# Designing a minibinder against adenylylsulfate kinase

The surface covered by this binder consists mainly of a helix near the target's N-terminus, the loop and strand that follow it, and a helix near the C-terminus. The target is adenylylsulfate kinase from Natrialbaceae, and the binder is a helical protein of 93 residues.

Target sequence: MIVVICGPPGAGKTSIATRLHQALALEYPAHTITLTHSDDYSRRTYERLYEEVRDTASDEIAIVDGTFYRRRWQTRFQSLPDVRFVHVTASLETCLARNRARDEADRIDEQGVHVVYREFSEPAADVRIETDDCAVSEAVERVAATIRSWQ

Starting binder: SKKKEEEKRKKLEKAKKEILKKAIKVAEKGILSEEVAKKAYKNFEKEIEKLDIETAKKMVRNLERVLKNVNDEIFKKLFEEALKAAKEYLKLN

Computed backbone of the complex, before any changes:
Amino acid sequence: MIVVICGPPGAGKTSIATRLHQALALEYPAHTITLTHSDDYSRRTYERLYEEVRDTASDEIAIVDGTFYRRRWQTRFQSLPDVRFVHVTASLETCLARNRARDEADRIDEQGVHVVYREFSEPAADVRIETDDCAVSEAVERVAATIRSWQ
Amino acid sequence: SKKKEEEKRKKLEKAKKEILKKAIKVAEKGILSEEVAKKAYKNFEKEIEKLDIETAKKMVRNLERVLKNVNDEIFKKLFEEALKAAKEYLKLN
């Protein structure tokens, strides 16, 4: 199973993906569960993400954290067997505020946040999470429950 | 042989008790919801009761991977206890 955590910068994707990985690793300690972040790559990001997870076995869970705001990235991953999209979003104001609160090394230029937010292609998502309305632990509970229903 | 098996059982029971205590604290601190922490521990308990060499090797790899991203001290201690239990199983078998 491949679980794509997508959404605009500052929406809370990395926090949810990281905590989901920890929750699943505790629940399924003998299963291969991986977490890959788009921010780990400086070039050919979505090509490298795709190659990292394309051979995920049916008894494995690969979590991928990236914006996926381009339709072509969404469509390419959706062509893989057993792919699920989790759309993590928030208001633009929340995304900007959370980006400003980041450590300087992790902060994205604000024009970049605006561009990604404005140009975001609406994904065909299996789960949608509005982080203005829920805590990370609640978001993880919803995603983990949905993952159990897909098993 | 009976003495060795009793020693293995006692170590396993001690590990489960420590991990349960930490799972309760993880839920109390809001790191995981109570529902997620409860289900995760219950399934973890089933897995550790069925340990074999191949399963324990998988647990070591997976727990080492997750530890790279754990920043919560109590959650880190939980995974360290689980990793220790899997490694101890491999030493004894």

All structures and binding outcomes here are computed predictions, not measurements. Each mutant is made from, and compared with, the best design so far, called the reference. Mutations are always in the binder.

## Contacts around the target's N-terminal helix

Does K58→W together with F79→Q affect how the binder binds the target?

Prediction: It seems to, and binding weakens greatly. In the reference, binder K58 rests against target A30, and binder F79 against target Q22 and L26. The mutant cannot be placed reliably. Losing an aromatic ring beside a leucine may be costly, but the bulky tryptophan could also be responsible.

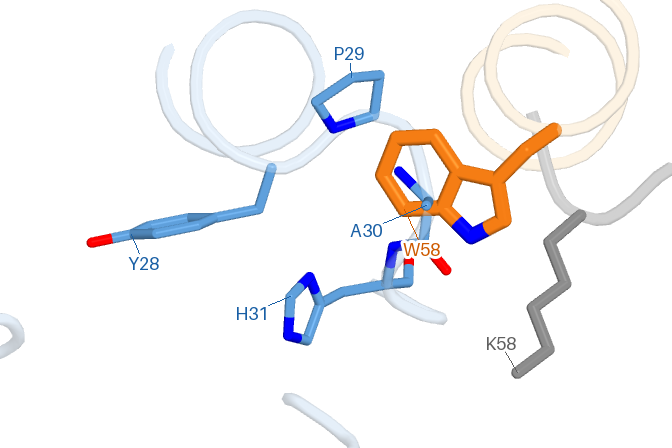
K58→W overlaid on the reference pose near target Y28, P29, A30 and H31, with the old side chain gray, the new one orange and target residues blue. Each close-up shows one of several predicted models, with close polar atoms joined by dashes; the text counts only contacts that most of the models share.

Does the D72→P mutant bind the target more tightly than the reference?

Prediction: No, modelled binding is much weaker. Binder D72, in a loop, forms a salt bridge with target R19. Proline removes the charge and restricts the backbone, and either change could explain why no dependable complex emerges.

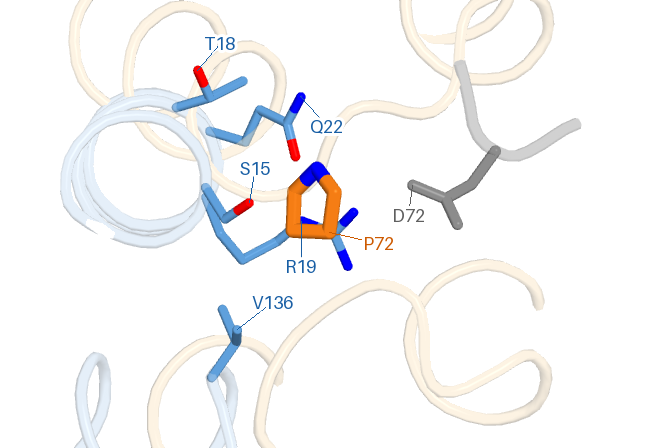
D72→P overlaid on the reference pose near target T18, R19 and Q22.

## The target's two helices and the adjoining strand

Could K39→F with F75→M weaken the interaction?

Prediction: Unlikely; the pair should strengthen it. Binder K39, in helix 2, holds a positive charge close to target R148, whereas F39 lies against that arginine without repulsion. Binder M75 only grazes target R19 and Q22, where F75 was packed. Binder E35 gains a salt bridge to target R148, and binder N69 loses a backbone hydrogen bond to target Q22. Charge relief is a plausible cause, though neither mutation is tested alone. This mutant becomes the reference.

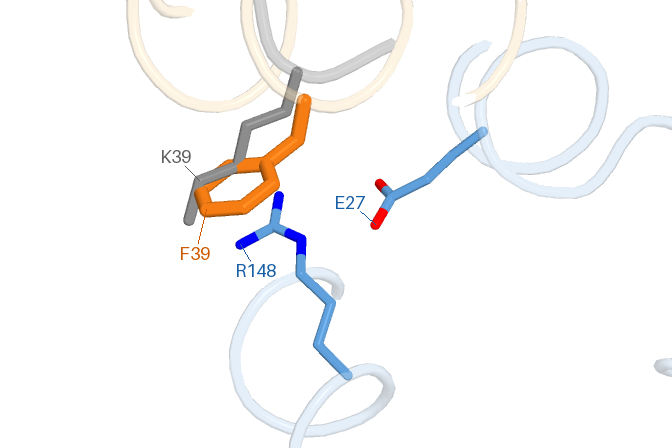
K39→F beside target E27 and R148.

Do L32→M and E47→A together change binding?

Prediction: They seem to, and binding weakens. Binder loop residue 32 leaves target R19 for Q22 and A23, while binder A47 touches target P29 as the glutamate did. Binder I31 also stops packing against target R19, and binder E35 loses its salt bridge. Poorer coverage of that arginine may contribute.

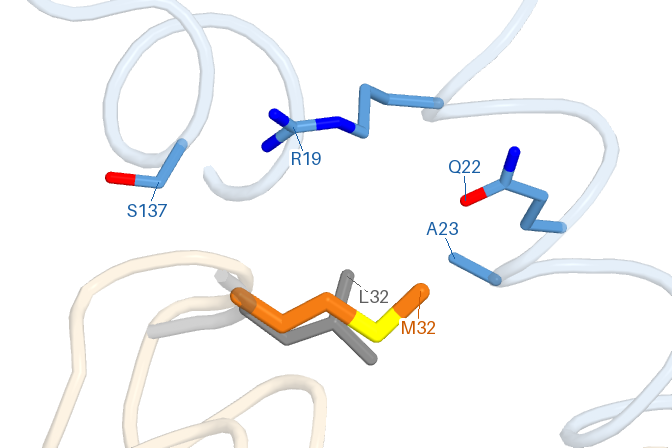
L32→M among target R19, Q22, A23 and S137.

Is the A40→E mutant a tighter binder than the reference?

Prediction: No, it is expected to bind far more weakly. Binder A40 sits against target L26 and E27. The glutamate instead pairs with target R148, while binder residues 31 to 33 lose packing against target R19 and E141. A larger, acidic side chain probably cannot fit the alanine's place and shifts the binder.

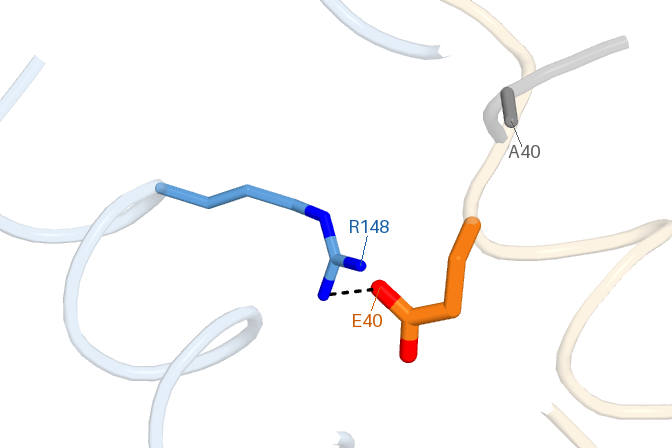
A40→E near target R148, with the reference binder overlaid on the new pose.

Could T55→S with N62→S loosen the binder's hold?

Prediction: Yes, probably by a wide margin. In helix 3 of the reference, T55 touches target A30, and N62 hydrogen-bonds to the backbone of target H31 and I33. The mutant has no trustworthy placement. Serine may be too short to reach that backbone, although the loss of the threonine's methyl group could matter too.

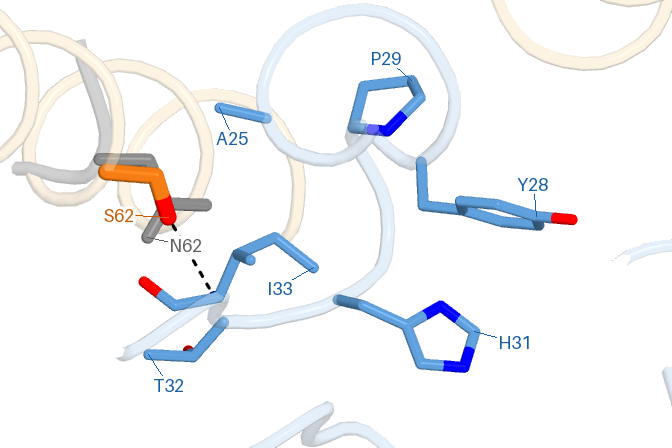
N62→S near target P29, H31, T32 and I33.

Does L32→F make a difference to binding?

Prediction: It appears to, and binding improves. Binder L32 lies against target R19, whereas phenylalanine keeps that contact and extends to target Q22 and A23. The broad ring presumably covers more of the helix, enough to outweigh the loss of the salt bridge between binder D72 and target R19. F32 joins F39 and M75 in the reference.

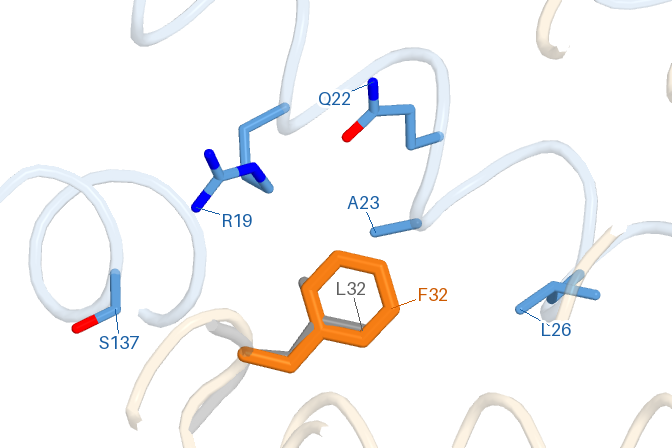
L32→F beside target R19, Q22, A23 and L26.

## Binder helix 2 and its neighbors

Does the N43→D mutant hold the target more tightly than the reference?

Prediction: No, computed binding is much weaker. Binder N43 leans on target E27 and hydrogen-bonds to its backbone. D43 keeps no stable target contact, and binder E35 loses its salt bridge. Aspartate lacks the amide's hydrogen-bond donor and brings negative charge toward a glutamate, which probably explains the result.

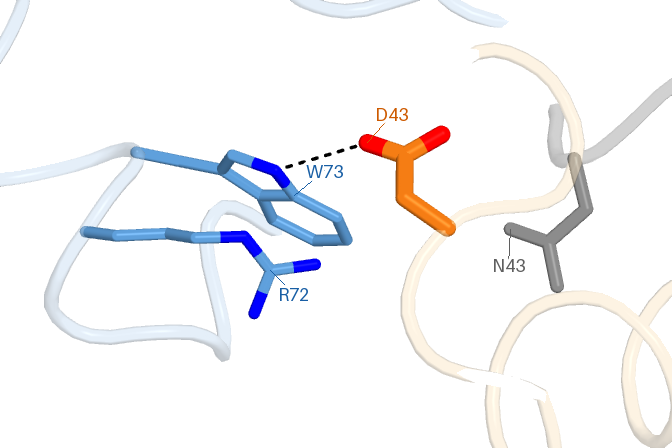
N43→D with target R72 and W73, the reference binder overlaid on the new pose.

Could E35→M with L78→E weaken the interaction?

Prediction: Yes, it likely weakens it severely. Binder E35 touches target E141 and pairs with target R148, while binder L78, in helix 4, meets target L26. No reliable arrangement is found for the mutant. A charge in place of a leucine-to-leucine contact looks unfavorable, but the two mutations' effects cannot be separated.

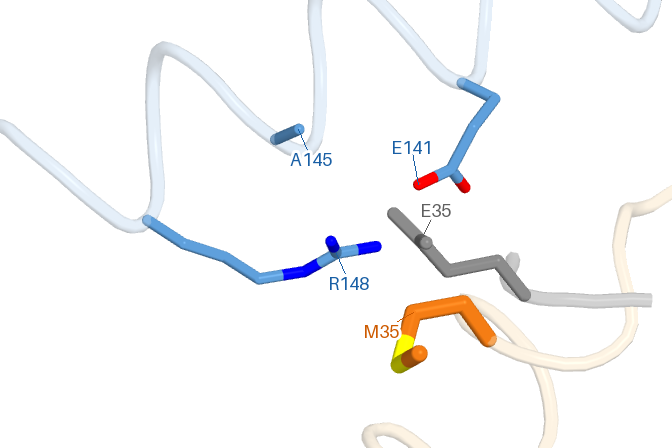
E35→M near target E141, A145 and R148.

Do E35→R and V36→Y together alter binding?

Prediction: Apparently so, and binding falls sharply. Binder R35 gives up the glutamate's contacts with target E141 and R148 and finds no lasting partner. Binder V36 packs against target V140 and E141, whereas Y36 touches target A23, E141 and A144 and hydrogen-bonds to target E27 and the A23 backbone. Binder F32, S33 and K58 lose contacts, suggesting that the larger side chains disturb the wider fit.

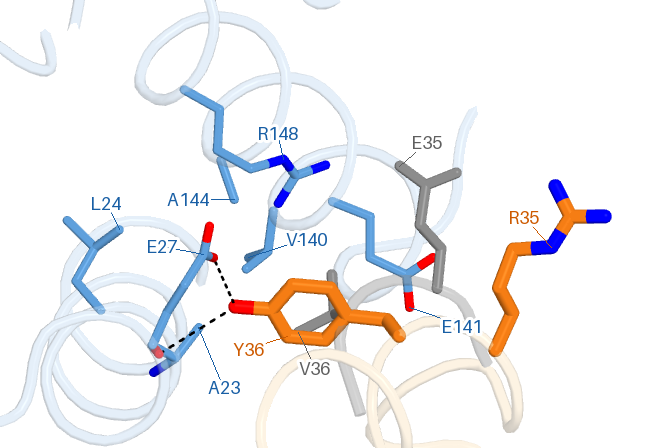
V36→Y and E35→R among target A23, E27, E141, A144 and R148.

Does the mutant carrying F32→M and N62→H bind more tightly than the reference?

Prediction: No, it should bind far less well. The mutations replace both the ring on target R19, Q22 and A23 and the amide bonded to the backbone of target H31 and I33. Either loss could matter, and without a dependable complex the new contacts are unknown.

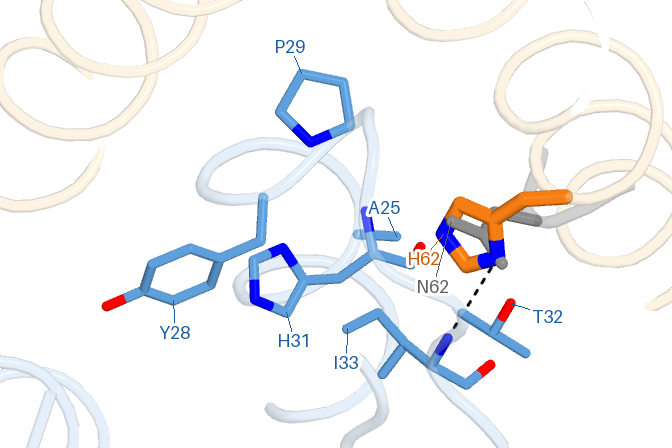
N62→H near target P29, H31, T32 and I33.

## Around the target's P29 loop

Could E47→A weaken the interaction?

Prediction: Unlikely; it should stay similar, and the reference is kept. Alanine touches target P29 just as glutamate does, so the carboxylate seems dispensable. The salt bridge from binder E35 to target R148 disappears without evident cost, as does its close approach to the like-charged target E141. This hints that L32→M caused the earlier decline alongside E47→A, though the reference has since changed.

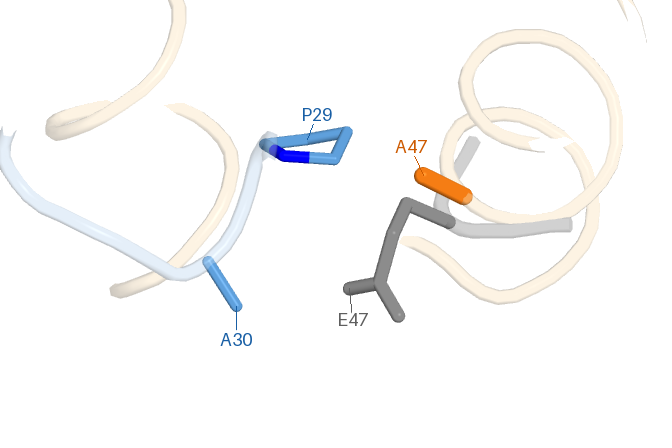
E47→A beside target P29 and A30.

Does E47→F with F79→Q affect binding?

Prediction: It seems to, with a large loss of strength. Binder F47 adds target A30 to the existing P29 contact, but binder Q79 only brushes target Q22 and loses the phenylalanine's contact with target L26. Among other shifts, binder F32 leaves target R19. Both mutants containing F79→Q fare badly, which casts suspicion on it without isolating it.

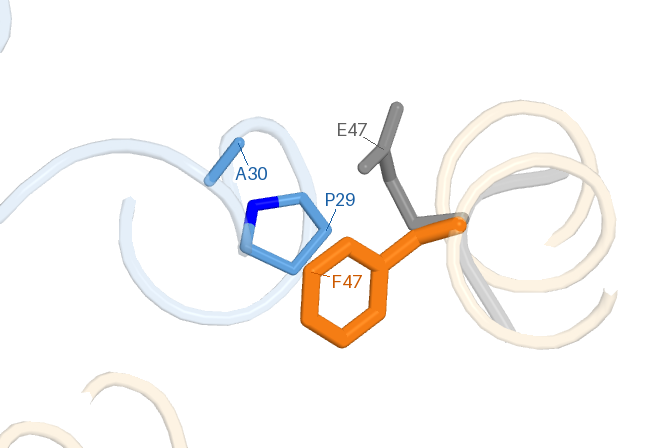
E47→F beside target P29 and A30.

Does the F44→E mutant bind more tightly than the reference?

Prediction: No, expected binding is far weaker. Binder F44, in helix 2, nestles against target L26 and P29, and the mutant has no convincing placement. These nonpolar partners probably offer a carboxylate nothing in return for the water it must shed.

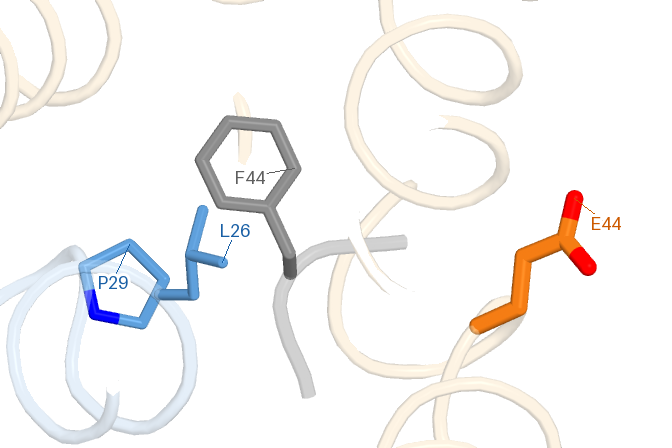
F44→E overlaid on the reference pose beside target L26 and P29.

## The flanks at target H21, R148 and the strand

Could E47→L with V66→N weaken the interaction?

Prediction: Yes, very substantially in the model. Binder L47 retains the contact with target P29. In helix 3, binder V66 lies against target H21 and Q22, whereas N66 hydrogen-bonds to target H21 and touches A25. Binder T55 and K58 lose their hold on target A30. The new hydrogen bond may be a poor exchange for valine's packing, though the leucine could share responsibility.

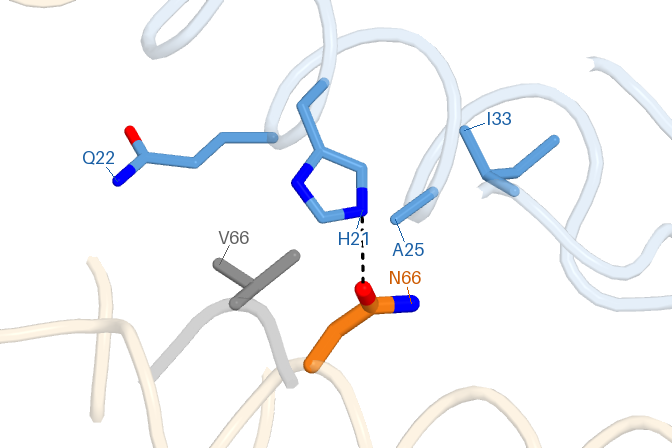
V66→N among target H21, Q22, A25 and I33.

Do F39→L and R65→Q together influence binding?

Prediction: They appear to, and binding drops steeply. Binder F39 spans target E27 and R148, while leucine reaches only R148. Binder R65 lightly touches target H21 and strand residues 32 to 34, while glutamine skims only H21. Binder E35 also loses its salt bridge. The missing ring may matter, but these modest changes do not fully explain so large a loss.

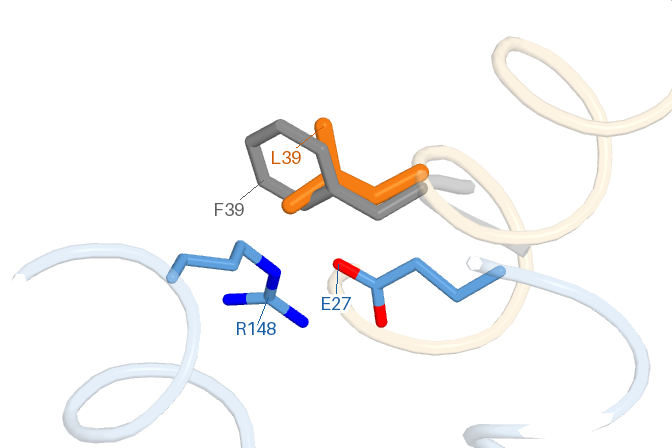
F39→L beside target E27 and R148.

Does the N62→R mutant bind the target more tightly than the reference?

Prediction: No, modelled binding is much weaker. Binder N62 rests on target I33 and hydrogen-bonds to the backbone of target H31 and I33, whereas the mutant cannot be positioned with confidence. Arginine is probably too long. Together with the serine and histidine mutants, this suggests a need for asparagine's particular size and bonding geometry.

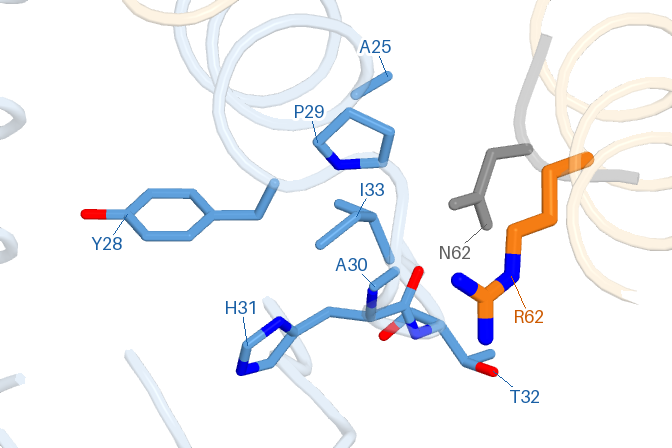
N62→R overlaid on the reference pose near target P29, H31, T32 and I33.

## The whole interface

The best design carries L32→F, K39→F and F75→M. It is predicted to bind better than the starting binder, and its interface is modelled with confidence.

Final binder: SKKKEEEKRKKLEKAKKEILKKAIKVAEKGIFSEEVAKFAYKNFEKEIEKLDIETAKKMVRNLERVLKNVNDEIMKKLFEEALKAAKEYLKLN

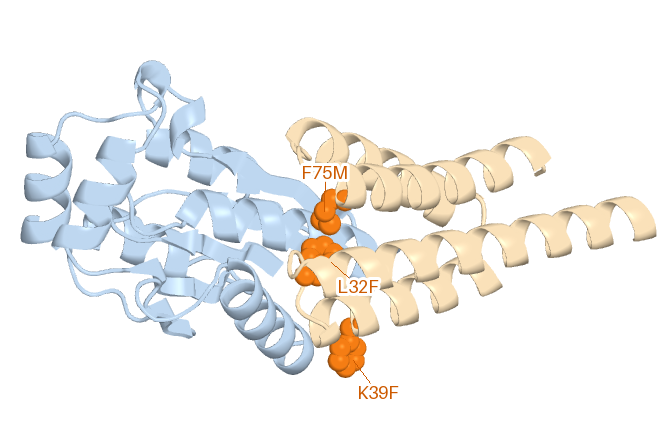
The final complex, with the target pale blue, the binder pale orange and the side chains changed by L32→F, K39→F and F75→M as orange spheres.

The predictions favor phenylalanine at binder position 32, covering target R19, Q22 and A23. They also favor phenylalanine over lysine at binder position 39, beside target E27 and R148, although that gain comes together with methionine at 75. Around target L26 and P29, they favor a small residue at binder position 40 and a nonpolar ring at 44. Hydrophobic binder residues V66, L78 and F79 also look worth keeping, on evidence from paired mutations only.

The preferred polar residues are binder N43 and N62, whose amides bond to the target's backbone, while binder position 47 tolerates alanine. The predictions argue against acidic side chains at binder positions 40, 43 and 44, proline at 72 and arginine at 62. They also discourage adding a salt bridge or hydrogen bond at the expense of existing packing.